# Minibinder design against a Hyphomicrobiales XRE family transcriptional regulator

Target sequence: MSETGQTDSAKTAARAADTLGLRLRQLRQDQEMSIAALAKRSGVPASTISKIENGLLKPSLVNAINLATALDANLGFLLDRTRTRHARYSVVRRNQRGRRSFPEMALVLEDLSSGFVPGLLESRIGTIGPGSHSGEEYMTHPGEELAHVLAGRLTYDIDGSVVEIGQGDSLHFGSDTPHRWYNDGDAPAEVLWVFSDGLSF

Starting binder sequence: SNIDHYEFRLYNIERRIERLTKYFELYADYVKSGNNEDDVKLLIELFGEEFEKEYKEYLKVYEKYLKEKEKRRKEEQ

The predicted pose of the binder on its target:
């Protein structure tokens, strides 16, 4: 395990370049496609493709997009320097949750599934102090939101409709609807939030 | 008007952009070799209107955040 920053940076850069070229070659060869055929489909010159595959040239972003499109491949997969496939599952232990605090809001957010790809869902536990709120302005965003109360209670204003949810209740809505929440109770609320951003491939 | 509320909104927008772009961190490193405005154009072309909408919202909220921080700085003088 290297402990010198200079050596690690140089090795990481070299490995990243090699990995990109190797991934391109693998994707092309998996489809039994010649370099000439890929050049024709992508519009990227065959000599450029050869140099990229051999680690002699780093592709421009435009070339990377054209190559990924011609291979019907996700651009992120082609450029991912760390792996060639994603894990089938992930586990986040209670004591290993990512944590973000907003002290003046009396709000703590804890991540429940960070790092999972494709990541169509995001989930978190919110601990919401008495008097806390999401802000004066309504929020909107693509996708859906589910709020499930684990303890206490939380009130939502969904486009002017006020809905209070308590322990064990679930509220589910399209996030493009203007919404805000607040805890006007005397005790903290603990809420499981699940979001979908509406992105689908 | 609360700084934490703006930080909360920015945090959520950043998380949504990260999901939309999947590999934004990798892209940031890849494109930093002298590209700037053209890089944002390419990201919009690659990830579409949802990315553009979130990016524009981020800039709007960030401007409000900076104004609120400056206001607090002056009050603390």
């Amino acid at each position: 395990m290297s402990e010198t920053g200079q050596t690690d940076s140089a090795k990481t850069a070299a490995r990243a370049a090699d990995t990109l070229g190797l991934r391109l070659r693998q994707l092309r060869q998996d489809q039994e496609m010649s370099i000439a055929a890929l050049a024709k489909r992508s519009g990227v010159p065959a000599s450029t493709i050869s140099k990229i595959e051999n680690g002699l040239l780093k592709p421009s972003l435009v070339n990377a997009i054209n190559l990924a499109t011609a291979l019907d491949a996700n651009l992120g997969f082609l450029l991912d320097r760390t792996r060639t496939r994603h894990a089938r599952y992930s586990v986040v232990r209670r004591n290993q949750r990512g944590r973000r605090s907003f002290p003046e809001m009396a709000l703590v957010l804890e991540d429940l599934s960070s790092g999972f790809v494709p990541g169509l869902l995001e989930s978190r536990i919110g601990t919401i102090g008495p008097g806390s709120h999401s802000g004066e302005e309504y929020m909107t965003h693509p996708g859906e939101e589910l709020a499930h109360v684990l303890a206490g209670r939380l009130t939502y204003d969904i486009d002017g409709s006020v809905v209070e949810i308590g322990q064990g209740d679930s509220l589910h809505f399209g996030s493009d609807t203007p919404h805000r929440w607040y805890n006007d109770g005397d005790a903290p609320a603990e809420v499981l939030w699940v979001f979908s951003d509406g992105l689908s491939f | 008007s609360n700084i934490d509320h703006y930080e909360f909104r920015l945090y959520n927008i950043e998380r949504r952009i990260e999901r939309l772009t999947k590999y934004f961190e990798l892209y940031a490193d890849y494109v930093k070799s002298g590209n700037n405005e053209d890089d944002v154009k390419l990201l919009i072309e690659l990830f579409g209107e949802e990315f553009e909408k979130e990016y524009k919202e981020y800039l709007k909220v960030y401007e409000k955040y900076l104004k609120e921080k400056e206001k607090r700085r002056k009050e603390e003088q």

All structures here were modeled, so every effect on binding is a prediction rather than a measurement.

## 1. L46I

L46I was predicted to be harmless, but offered no gain over the starting design. Leucine and isoleucine both rested against target L75 from the binder's second helix, suggesting that this hydrophobic contact tolerated either branching pattern.

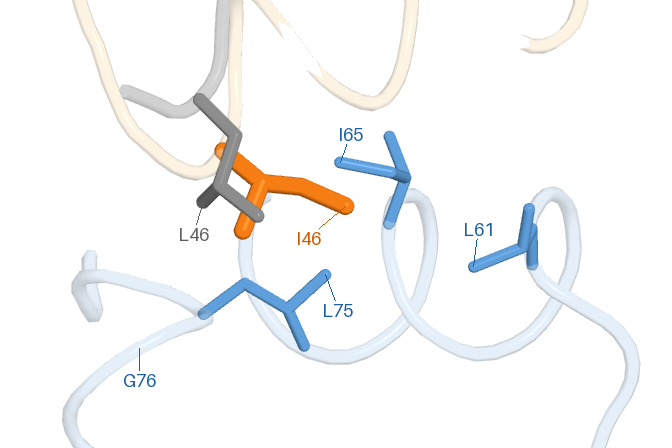
L46I near target L61, I65, L75 and G76, with the old side chain in gray, the new one in orange and target residues in blue. These views use one predicted model apiece and draw its polar contacts as dashes; the description keeps to bonds found in a majority of the models.

## 2. E50D

The prediction for E50D was neutral. In the second helix, glutamate had only grazed target P142, whereas the shorter aspartate settled against it. That closer fit brought no evident benefit, and the starting design was kept.

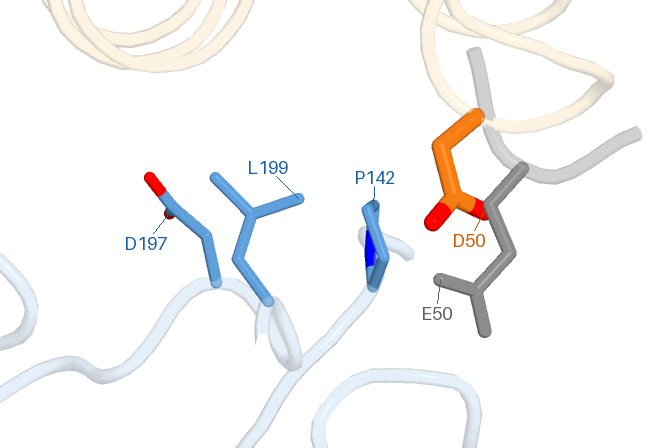
E50D beside target P142, D197 and L199.

## 3. R15N+V31Y

Together, R15N+V31Y were predicted to be harmless and were not kept. In the first helix, R15 had formed salt bridges with target D111 and E122; asparagine stayed against E122 and hydrogen-bonded to it instead. V31 had brushed target L61, while tyrosine found no lasting partner. The contacts did not explain why losing the salt bridges cost so little.

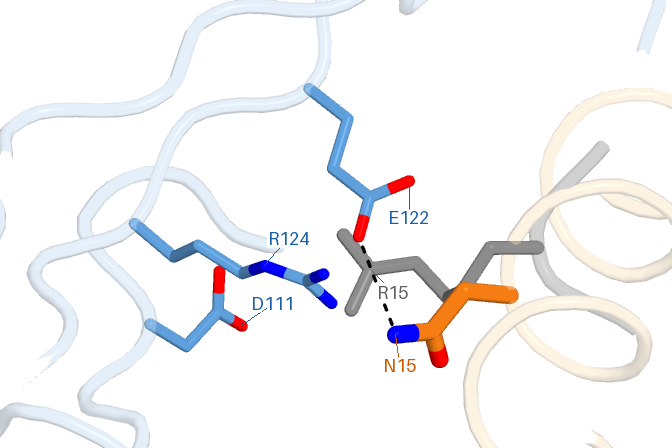
R15N with target D111, E122 and R124.

## 4. L20V

L20V made no appreciable predicted difference. The smaller valine preserved this first-helix position's hydrophobic contact with target L199, so leucine's extra reach appeared unnecessary. The starting design remained in place.

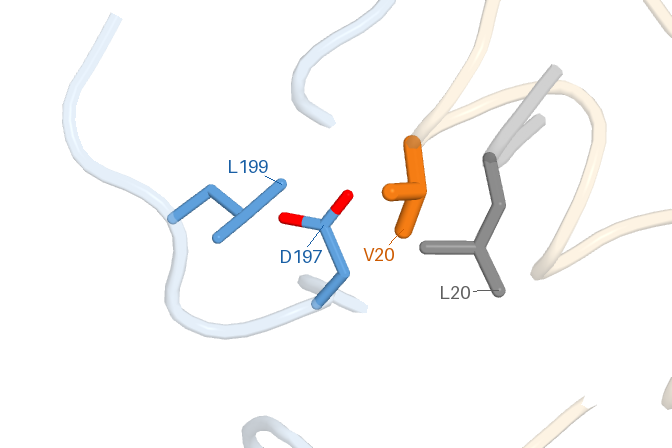
L20V next to target D197 and L199.

## 5. F8Y+Y30Q

F8Y+Y30Q was predicted to be helpful, and this candidate became the best design so far. In the first helix, F8 had occupied a largely hydrophobic pocket formed by target F102, M105, L107, L109, S134 and W181. Tyrosine retained that packing and added a hydrogen bond to W181, a plausible source of the gain.

Farther along the helix, glutamine gave up Y30's contacts with target K58 and P59, including a backbone hydrogen bond. The binder also repositioned, moving its Y23 from target G76 and D80 to L120 and L199. Neither replacement could be credited separately.

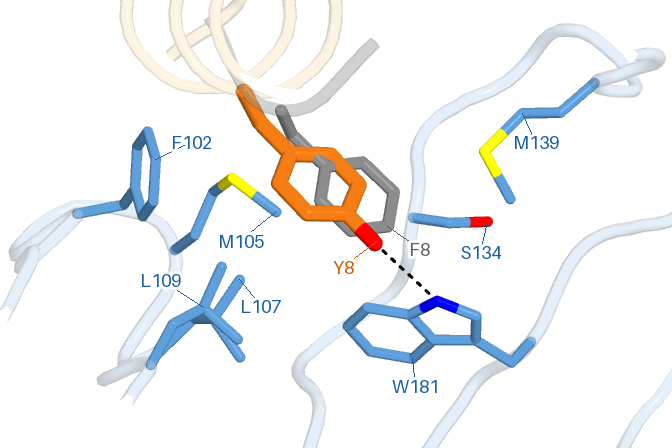
F8Y among target F102, M105, L107, L109, S134, M139 and W181, with the old binder overlaid on the new pose.

## 6. K32L+E76K

K32L+E76K was predicted to be harmful and was discarded. Neither position, in the first and second helices respectively, engaged the target consistently before or after. The binder moved and its E50 met target P142, but the contacts left the decline unexplained.

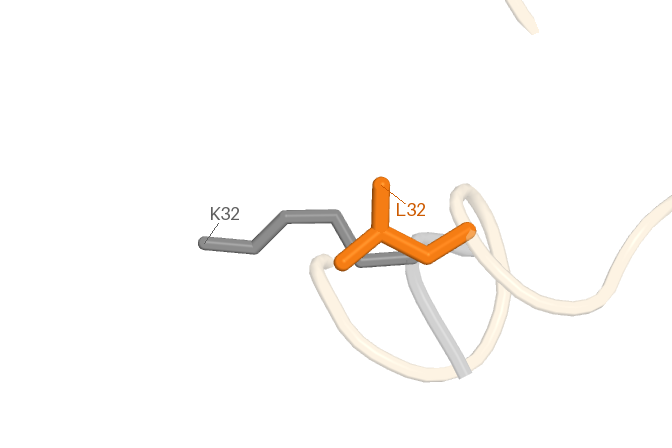
K32L with the old binder overlaid on the new pose and no target residue close enough to draw.

## 7. F24L

Modeling marked F24L as harmful, so it was dropped. Neither side chain at this first-helix position held a stable target contact, yet the binder shifted, again bringing its E50 against target P142. The larger ring may have supported the binder's own fold, although the interface contacts could not establish that.

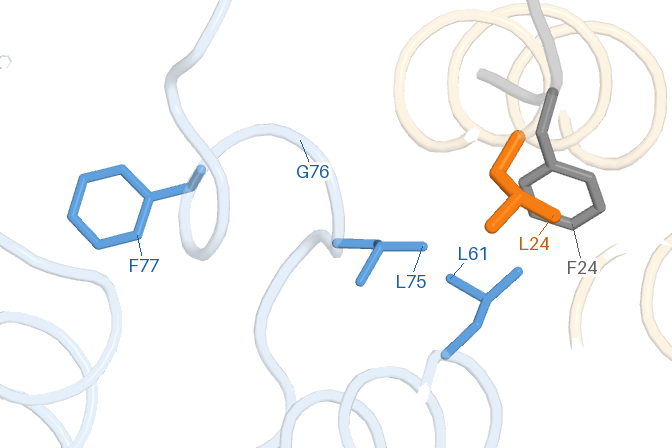
F24L near target L61, L75, G76 and F77.

## 8. R19K

R19K was predicted to be harmless, leaving the best design so far unchanged. From the first helix, arginine had formed salt bridges with target E122 and D197. Lysine instead hydrogen-bonded to the backbone of target G119, while binder Y58 picked up target V62. These new interactions may have offset the loss.

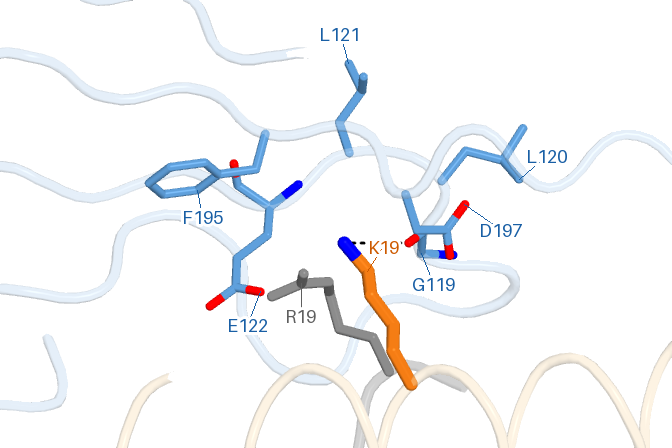
R19K amid target G119, L120, L121, E122, F195 and D197.

## 9. Y23K

Y23K was predicted to be helpful and was carried forward. Tyrosine in the first helix had lain against target L120, L199 and F201. In an adjusted pose, lysine formed a salt bridge with target D197 and a hydrogen bond to the backbone of F201, while binder R19 lost its bridge to D197. A flexible, positively charged side chain seemed to suit the acidic residue and exposed backbone at the target's C-terminal end.

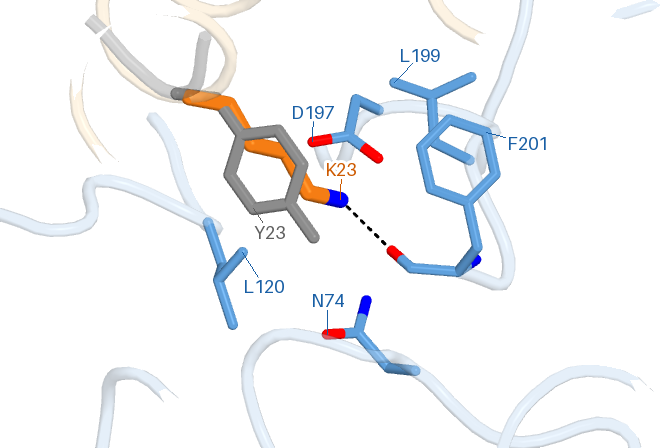
Y23K near target N74, L120, D197, L199 and F201, with the old binder overlaid on the new pose.

## 10. L26N

The computed effect of L26N was neutral, and it was not adopted. In the first helix, leucine had touched target V117 and P118; the polar asparagine retained only P118. As the binder moved, its E25 formed a salt bridge with target R81 and its K23 bonded to the backbone of target L199, possibly compensating.

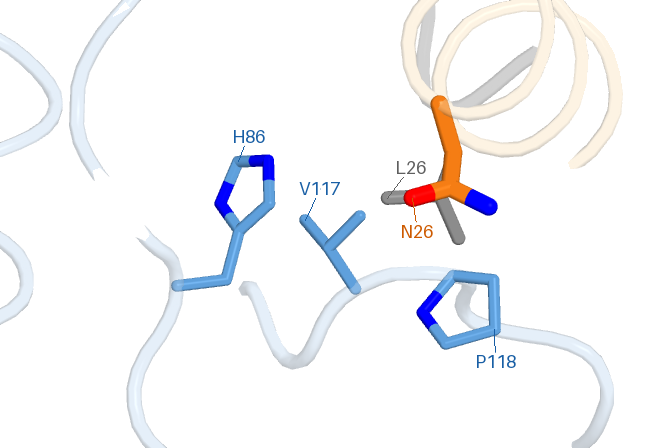
L26N beside target H86, V117 and P118, with the old binder overlaid on the new pose.

## 11. R16L+F47Y

In combination, R16L+F47Y proved harmful in the prediction and was set aside. Position 16, in the first helix, traded contact with target H141 for P142. In the second helix, F47 had nestled against target L199 and F201, but tyrosine held neither. The binder shifted and lost the hydrogen bond from its K23 to target F201. This candidate alone could not show which replacement was responsible.

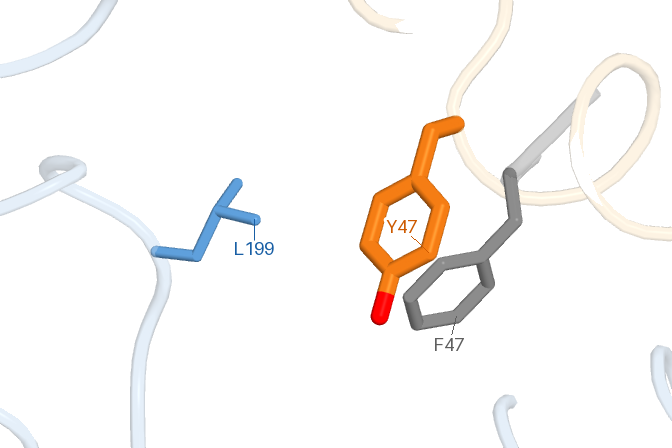
F47Y near target L199, with the old binder overlaid on the new pose.

## 12. R9Q

R9Q was predicted to be harmless, with no advantage to carry forward. Arginine in the first helix had formed a salt bridge with target E137, whereas neutral glutamine had no persistent partner. That bridge appeared dispensable, perhaps because charge pairs exposed to water often contribute little.

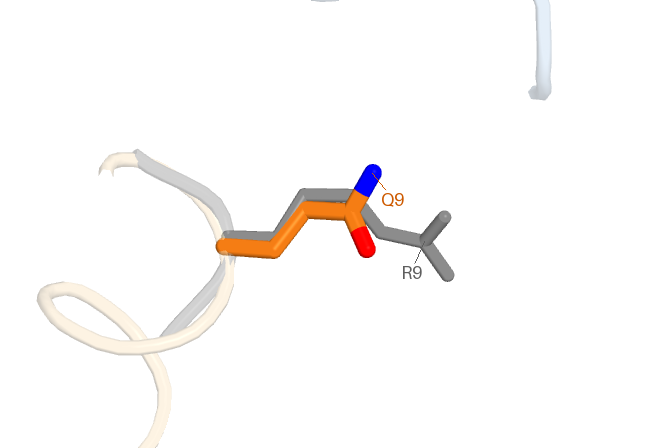
R9Q with the old binder overlaid on the new pose and no target residue within drawing range.

## 13. F47Y

On its own, F47Y was predicted to be harmless and was not retained. Tyrosine exchanged phenylalanine's packing against target L199 and F201 for glancing contacts with L61 and F201. In the altered pose, binder R19 regained its bridge to target D197, while binder D4 and K23 lost backbone hydrogen bonds. This implicated R16L, alone or through the pairing, in candidate 11's decline.

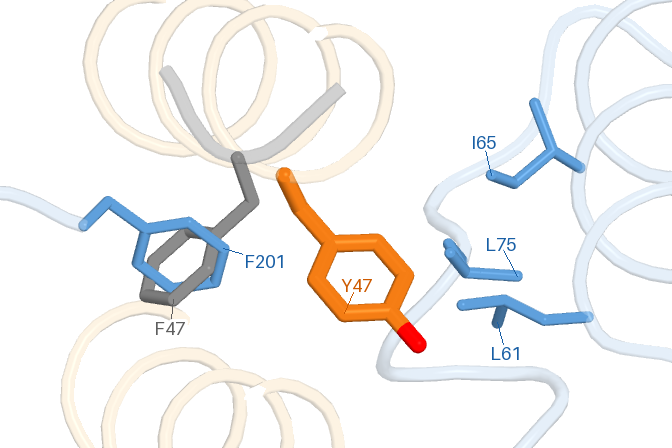
F47Y among target L61, I65, L75 and F201, with the old binder overlaid on the new pose.

## 14. R16H

R16H had a harmful predicted effect and was rejected. Histidine kept arginine's contact with target H141 and even added a hydrogen bond to it. However, the binder shifted: its D4 lost a bond to the backbone of target M105, and its K23 switched from the backbone of target F201 to L199. Similar losses had been tolerated with F47Y, so the cause remained uncertain.

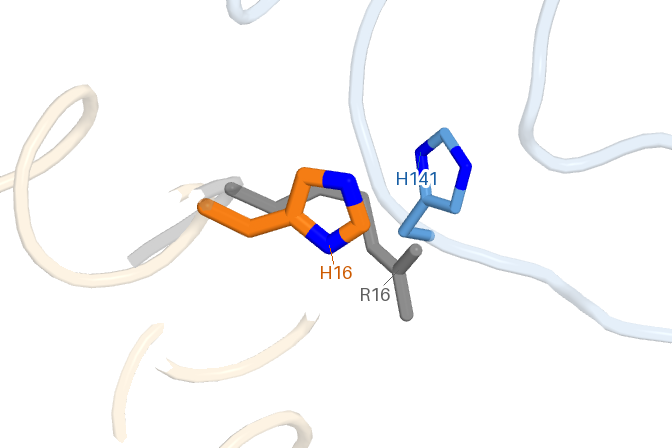
R16H beside target H141, with the old binder overlaid on the new pose.

## 15. R16S+K22I

The pair R16S+K22I was predicted to be harmless, and the best design so far stood. Serine only skimmed target H141 and P142. Also in the first helix, isoleucine lay against target G119, where lysine had merely brushed G115. The binder moved, its Y8 reaching target M139 and its E7 and Y11 leaving target R100. Arginine was thus not indispensable at position 16, though K22I may have masked a cost.

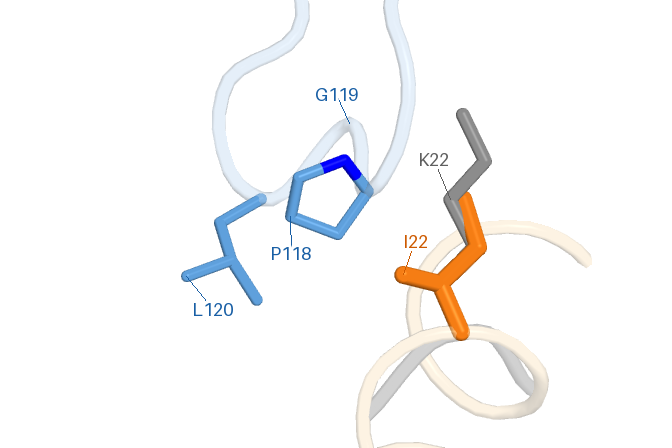
K22I near target P118, G119 and L120, with the old binder overlaid on the new pose.

## 16. Y8D

Y8D was predicted to be severely harmful and was discarded. Aspartate touched only target F102, losing the rest of tyrosine's pocket contacts and the hydrogen bond to W181. Binder E7 also lost its salt bridge to target R100, and new hydrogen bonds elsewhere did not make up the difference. A short, charged side chain probably left the hydrophobic pocket unfilled while being costly to bury.

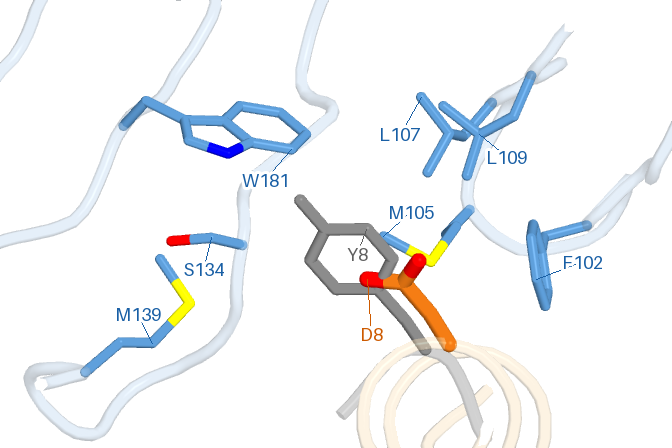
Y8D among target F102, M105, L107, L109, S134, M139 and W181.

## 17. H5N+Y11I

The prediction for H5N+Y11I was harmful, so neither first-helix replacement was kept. Asparagine retained H5's contacts with target M105 and G135 and its bond to the H133 backbone, but lost packing against H133 and S134 and the bond to the H133 side chain. Isoleucine kept Y11's contacts with target R100 and F102 but not L109. Binder E7's bridge to R100 also disappeared. Thinner packing around the pocket was a plausible cause, though the two effects were not separated.

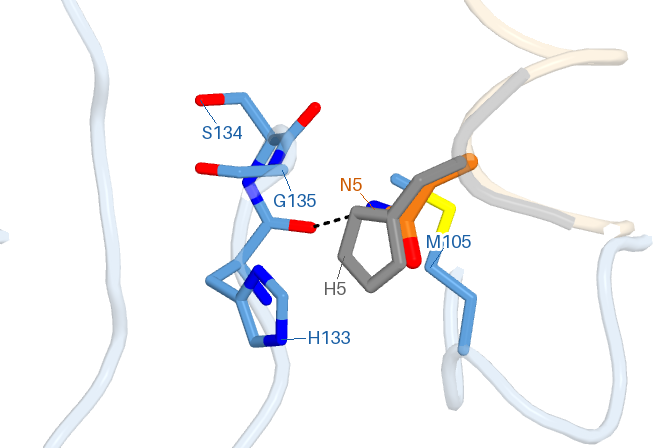
H5N beside target M105, H133, S134 and G135.

## 18. Q30Y

Restoring the original tyrosine with Q30Y was predicted to be helpful, and the replacement was kept. Glutamine had lacked a regular partner. Tyrosine lay against target L20, K58, L61 and L79, hydrogen-bonding to the P59 backbone and, through its own backbone, to K58. Binder S33 and D39 also engaged target K58 and S60, respectively. The ring probably anchored this end of the first helix, suggesting that candidate 5 had improved despite Y30Q.

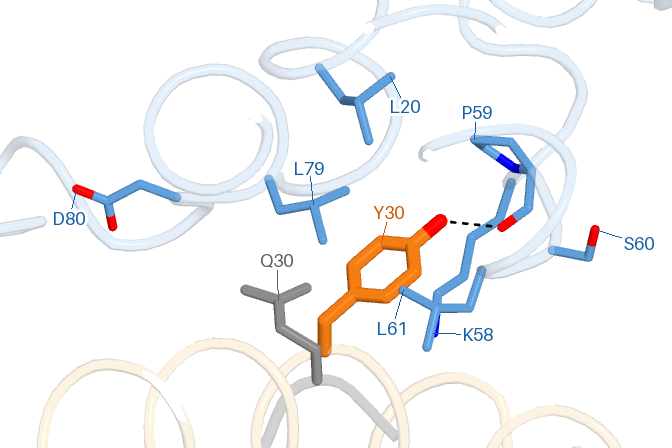
Q30Y among target L20, K58, P59, S60, L61, L79 and D80.

## The best design

Candidate 18 was best overall and was predicted to be much better than the start, with a confidently modeled interface. Its net replacements were F8Y+Y23K.

Final binder sequence: SNIDHYEYRLYNIERRIERLTKKFELYADYVKSGNNEDDVKLLIELFGEEFEKEYKEYLKVYEKYLKEKEKRRKEEQ

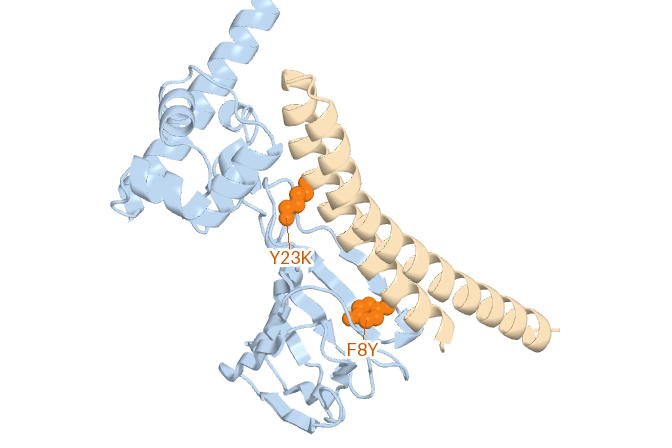
The final complex, with the target in pale blue, the binder in pale orange and side chains differing from the start as orange spheres.

## What the predictions favored

The predictions favored a first helix anchored at binder positions 8, 23 and 30. Position 8 needed an aromatic ring in the pocket around target F102, L107 and L109, with tyrosine also able to bond to W181. Position 23 favored lysine near target D197 and the F201 backbone. Position 30 favored tyrosine against the target's leucines and K58–P59 loop.

Conservative replacements at binder positions 20, 46 and 50 were tolerated, as was losing the salt bridges of R9 or R19. The clearest thing to avoid was aspartate at position 8. The predictions also argued against F24L, R16H and the pairs R16L+F47Y, H5N+Y11I and K32L+E76K, so even residues without direct target contacts warranted care.